Scientist: The target is a sulfurtransferase from Gammaproteobacteria: MGLLINGEEVLTDEYGYLIHSSDWHENIATVIAEEEAITLVKDHWHVIYLLRNFYQQYHKTPPIRILVNQLAVQIGSEKANSLYLNNLFPKGVLKQASKLAGLPRPARCM

The starting nanobody, numbered sequentially, is: DVQLVESGGGLVQPGGSLRLSCAASESIFKTYAMAWYRQGPGEQRELVAVILSSGLAIYADSVKGRFTISRDNAKNMVYLLMSNLRPEDTAVYYCNRDFGGPWGQGTQVTVSS

Predicted complex (target, then binder):
Amino acid sequence: MGLLINGEEVLTDEYGYLIHSSDWHENIATVIAEEEAITLVKDHWHVIYLLRNFYQQYHKTPPIRILVNQLAVQIGSEKANSLYLNNLFPKGVLKQASKLAGLPRPARCM
Amino acid sequence: DVQLVESGGGLVQPGGSLRLSCAASESIFKTYAMAWYRQGPGEQRELVAVILSSGLAIYADSVKGRFTISRDNAKNMVYLLMSNLRPEDTAVYYCNRDFGGPWGQGTQVTVSS
């Protein structure tokens, strides 16, 4: 399976998750967002990089509670909550955010 | 094909400022977010700041408000302006793309009274 990015094929699994997280770059996130019907704004990028940084350090995705706390550092505590995250990622916060971030499919996948 | 050269480190007193520079290859610079990392003595390398190709910056909690990451796309340069430096900022600083490697030699920053 693959995505076409500027004429180059990037390998994905059957659900659209990157096979190799090191292949990821910003244009891949943009292509995946179009397929997910998400218009990327600043706070999507905050979540994407919080996930990538956590994964780079711990080799797993954070629990939602940790993600909310980390997001609050970037955008403030009054805005950083689970409702806001669900609005950013309506089909599942960790599901969609991990896909956009080029990270492995979450264990609680559909 | 990846070429990353860090510079601008040095010895500085607490409360001082330094500006680090990183020269990167054009192909890496145009495609990837660029980041600064640091590694203190006996510590794991940690992310300090990320800057997207759009210019959006994301900071570690420990440096937010004191450090500023920036990029010059015309020169393929990334910068880290460090202000109000503390002894705990002492580390070798590395530049790379997000999820990057191999690593350069880095540039040493030493903050001591």

Colleague: All structures and binding outcomes here are computed rather than measured.

Scientist: With A33I+S53Y+I58L+R97N, spanning the three CDRs, is binding tightened or loosened?

Colleague: Greatly loosened, the predictions say. Originally, A33 touches target Y49, I58 touches target H46 and Y49, and S53 and R97 hydrogen-bond to target E26 and the S22 backbone, respectively. The variant has no reliable pose, and no single mutation can be blamed.

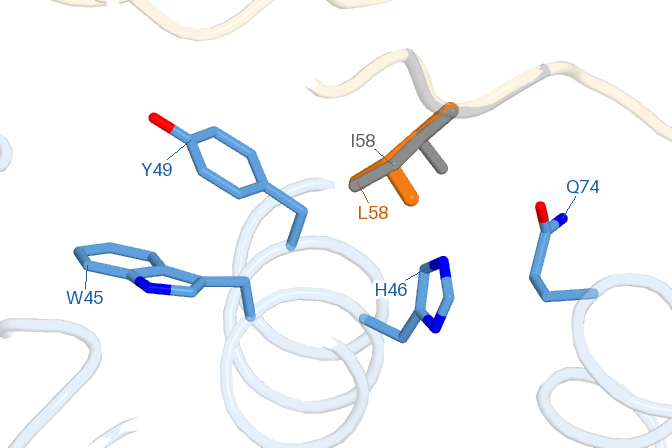
I58L, overlaid on the earlier pose near target W45, H46, Y49 and Q74, with the old side chain gray, the new orange and target residues blue. Dashes in these pictures mark polar contacts in a single prediction; the text counts only contacts that most of the models share.

Scientist: Is binding preserved, improved or reduced following V50L+L52V+L56P+Y59W in CDR2?

Colleague: Predicted to be much improved, so this becomes the template. Binder L50 still meets target Y49, V52 keeps target W45 and Y49 but loses E26, and P56 adds target H46 to K42 and W45. W59 retains the backbone hydrogen bond to target Q74. These small shifts don't reveal which mutation matters.

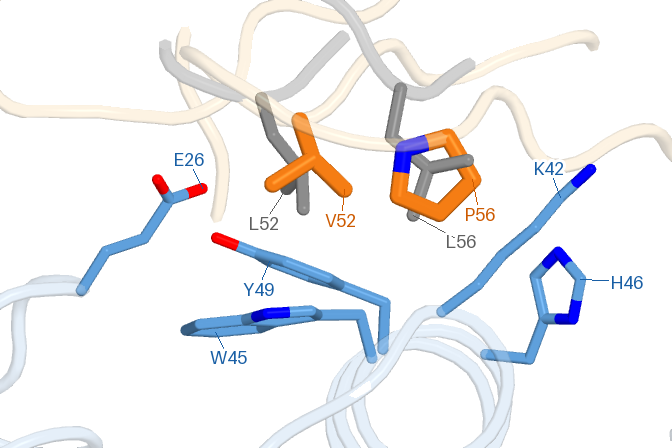
L52V and L56P beside target E26, K42, W45, H46 and Y49.

Scientist: Is the A33L+S53V+P56R+F99Y variant going to bind worse?

Colleague: Yes, far worse in the modelling, with no dependable pose. Valine cannot reproduce serine's side-chain hydrogen bond to target E26, arginine brings positive charge near target K42, and tyrosine adds a hydroxyl where CDR3's F99 meets target R52 and Q56. Any of these, or the bulkier L33, might contribute.

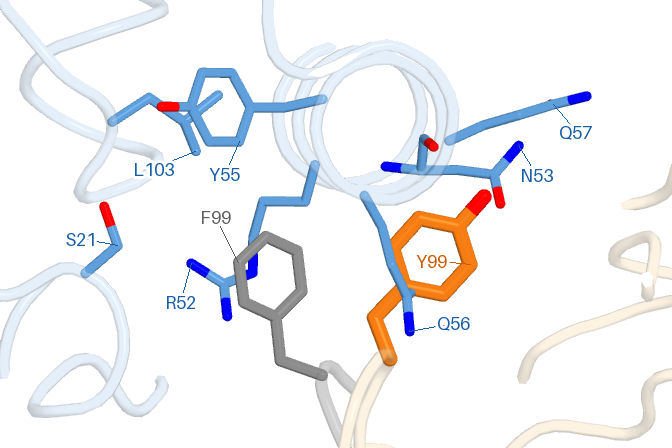
F99Y, overlaid on the earlier pose near target R52, Y55, Q56 and L103.

Scientist: Does P56L alone tighten or loosen binding?

Colleague: It tightens predicted binding, and the restored leucine joins the template. L56 keeps target K42 and H46, though both it and V52 lose target W45, and binder Y32 loses target H25. The contacts don't explain the gain; perhaps the loop prefers a less constrained backbone.

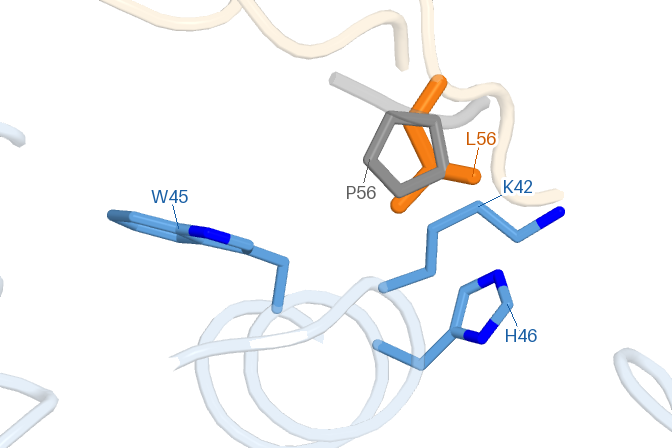
P56L beside target K42, W45 and H46.

Scientist: Is binding preserved, improved or reduced with A33V in CDR1?

Colleague: Sharply reduced, as computed. Alanine's methyl rests against target Y49, whereas valine yields no trustworthy pose. There is probably little room here, which fits the earlier isoleucine and leucine variants.

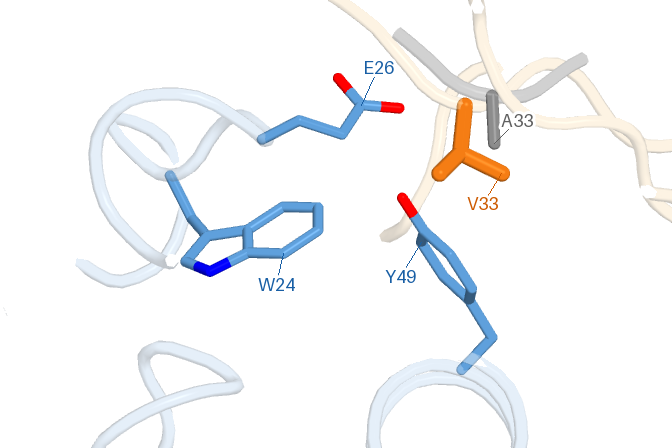
A33V beside target W24, E26 and Y49.

Scientist: Will T31S+L50V+V52L+F99K bind worse?

Colleague: Yes, it is expected to be far worse, and its placement is unresolved. In the template, T31 touches target H25, L50 and V52 touch target Y49, and F99 lies against target R52, Y55, Q56 and L103. Swapping that ring for a positive charge near arginine could be costly, but the mutation isn't isolated.

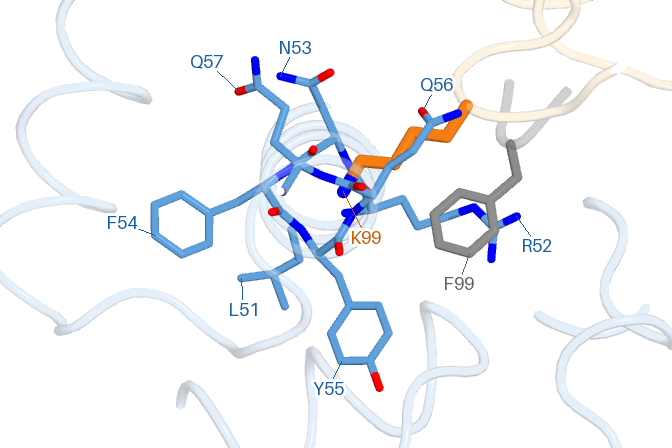
F99K, overlaid on the earlier pose near target R52, Y55 and Q56.

Scientist: With I58T in CDR2, is binding tightened or loosened?

Colleague: Loosened, going by the prediction. Isoleucine contacts target H46, Y49 and Q74, while threonine keeps only H46 and Q74. The smaller, more polar side chain apparently gives up useful hydrophobic contact with the tyrosine ring.

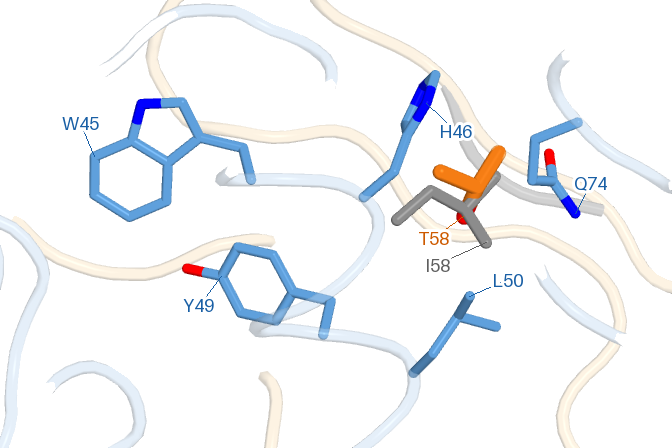
I58T beside target W45, H46, Y49, L50 and Q74.

Scientist: Does Y32A+L50Q+S53G+G100D preserve, improve or reduce binding?

Colleague: It greatly reduces modelled binding. Q50 trades contact with target Y49 for a hydrogen bond to target N53, and G53 loses the bond to target E26. Y32 and G100 only graze target W24 and Q56, and their replacements make no stable contact. Binder D98 and F99 also lose packing against target R52 and Y55, respectively. One new hydrogen bond seemingly cannot offset all that.

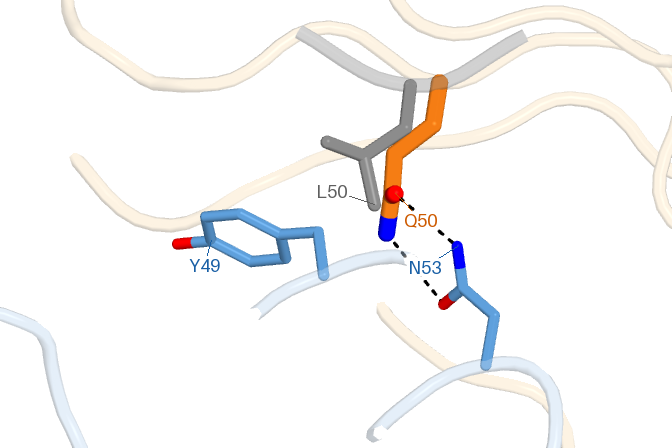
L50Q beside target Y49 and N53.

Scientist: Is the I58Y variant going to bind worse?

Colleague: Yes, much worse by prediction. Tyrosine keeps target Q74 and reaches target L50, but abandons H46 and Y49. The ring seems too large for isoleucine's niche and, like threonine, misses Y49.

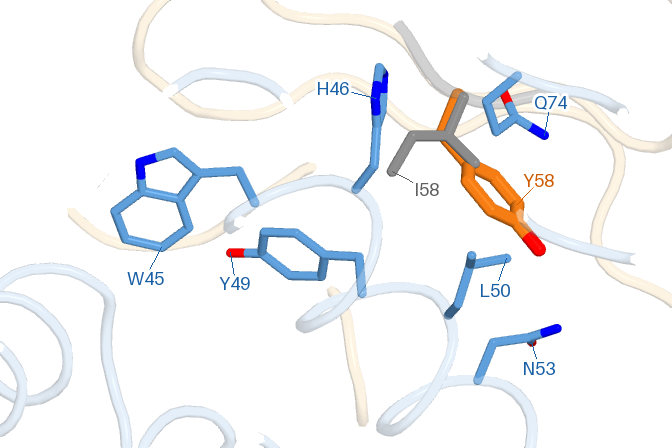
I58Y beside target W45, H46, Y49, L50, N53 and Q74.

Scientist: Does A33L+L50V+V52L+F99I tighten or loosen binding?

Colleague: It loosens computed binding considerably. L33 keeps target Y49, adding W24 and a backbone hydrogen bond to E26. V50 stays on target Y49, but L52 leaves it for E26 and W45. I99 keeps target R52 and Q56 while losing Y55 and L103. Elsewhere, binder Y32 gains target H25 and binder L47 gains Y49, while L56 loses target H46 and D98 loses Y49. The new contacts evidently don't compensate, though the cause can't be singled out.

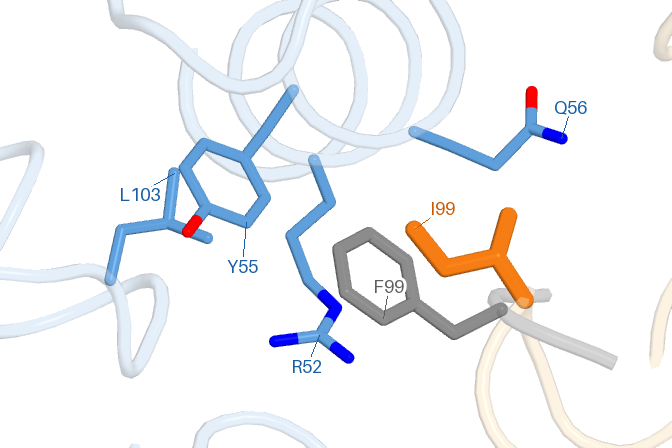
F99I beside target R52, Y55, Q56 and L103.

Scientist: Is binding preserved, improved or reduced following L50V alone?

Colleague: Heavily reduced, in the predictions. Valine still touches target Y49, and binder L56 even gains target W45, so the contacts don't explain it. Leucine's longer reach may fit the ring better, which suggests that V50L contributed to the earlier CDR2 gain.

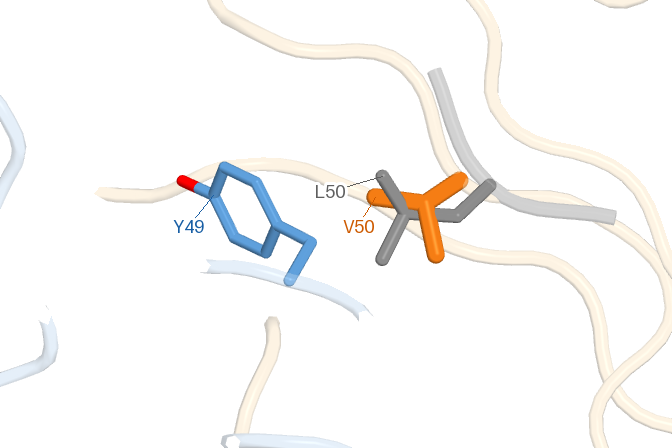
L50V beside target Y49.

Scientist: Will V52M, also in CDR2, bind worse?

Colleague: No, it is predicted to bind better, and it becomes the template. Valine touches only target Y49, whereas methionine spans W45, H46 and Y49. Its long, flexible, sulfur-containing side chain probably adapts well to this aromatic helix face.

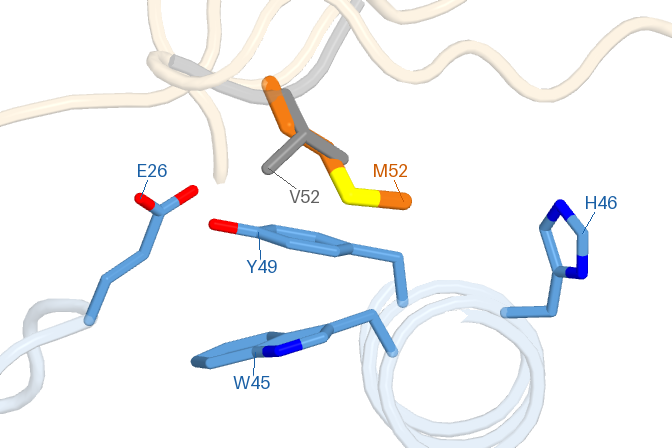
V52M beside target E26, W45, H46 and Y49.

Scientist: With A33P+S53E+I58K+F99Y, is binding tightened or loosened?

Colleague: Modelled as far looser, without a credible pose. Glutamate replaces a hydrogen-bond donor beside the acidic target E26, lysine puts charge where I58 meets target Y49, and proline constrains CDR1. F99's ring gains a hydroxyl too. Their separate effects remain unknown.

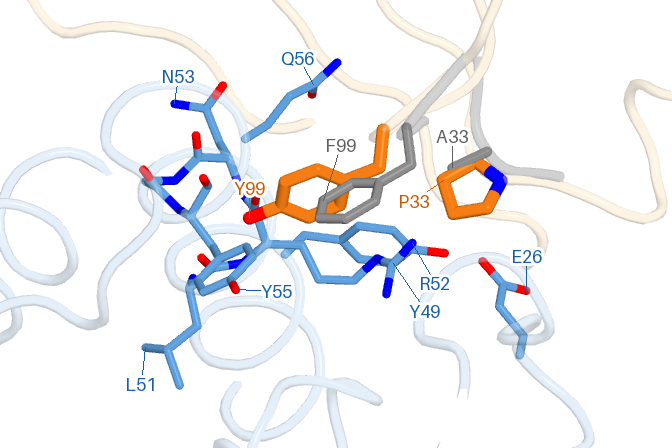
F99Y and A33P, overlaid on the earlier pose near target E26, Y49, R52, Y55 and Q56.

Scientist: Does L50I preserve, improve or reduce binding?

Colleague: Predicted binding is reduced. Isoleucine still meets target Y49, but binder M52 and L56 both lose target H46. Like valine, it branches next to the backbone, so shape seems to matter as well as size.

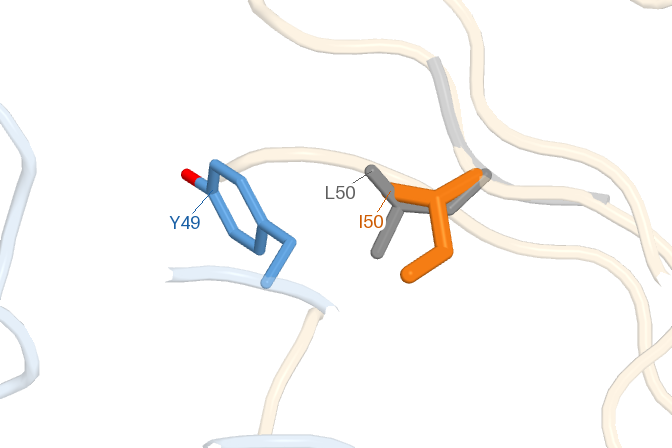
L50I beside target Y49.

Scientist: Is the S53H variant in CDR2 going to bind worse?

Colleague: No, about equally, as modelled, so the template keeps serine. Histidine merely brushes target E26 instead of hydrogen-bonding to it, while binder I58 gains target L50. That bond may be dispensable, or its loss offset.

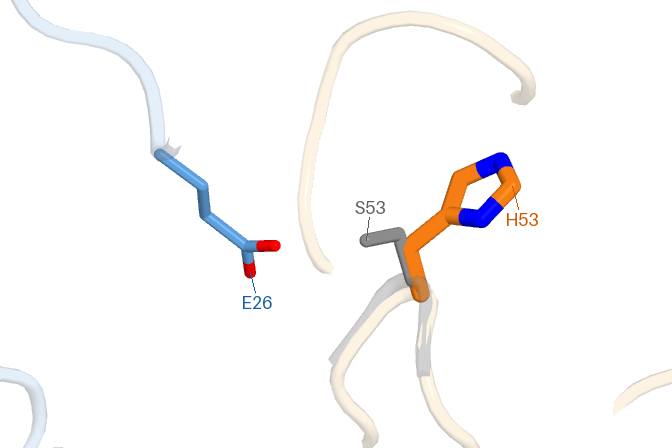
S53H beside target E26.

Scientist: With L50F, is binding tightened or loosened?

Colleague: Greatly loosened, by the look of the prediction. Phenylalanine leaves target Y49 for N53, and binder M52 loses target H46 while gaining E26. The ring is probably too bulky for leucine's place.

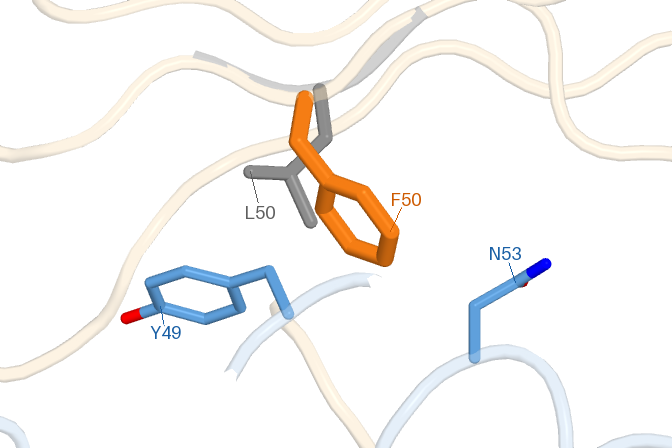
L50F beside target Y49 and N53.

Scientist: Which design comes out best overall?

Colleague: The template carrying V50L+L52M+Y59W relative to the start, with far better predicted binding and a confidently modelled interface: DVQLVESGGGLVQPGGSLRLSCAASESIFKTYAMAWYRQGPGEQRELVALIMSSGLAIWADSVKGRFTISRDNAKNMVYLLMSNLRPEDTAVYYCNRDFGGPWGQGTQVTVSS

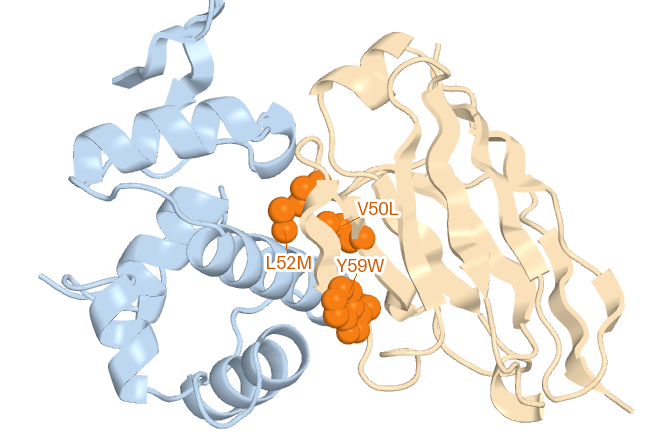
The whole final complex, with the target pale blue, the binder pale orange and side chains that differ from the start as orange spheres.

Scientist: So what does this target want from a binder?

Colleague: The predictions favor well-fitted hydrophobic side chains around target Y49 and H46: on the binder, a small alanine at 33, leucine at 50, flexible methionine at 52, leucine over proline at 56 and isoleucine at 58. Binder 53 accepts serine or histidine.

The modelled interface also includes D98's salt bridge to target R52, F99 against target R52, Y55, Q56 and L103, and W59's backbone bond to target Q74, although none is tested alone.

The predictions argue against enlarging binder 33, putting valine, isoleucine or phenylalanine at 50, and putting threonine or tyrosine at 58. Around target Y49, fit appears to matter more than added bulk.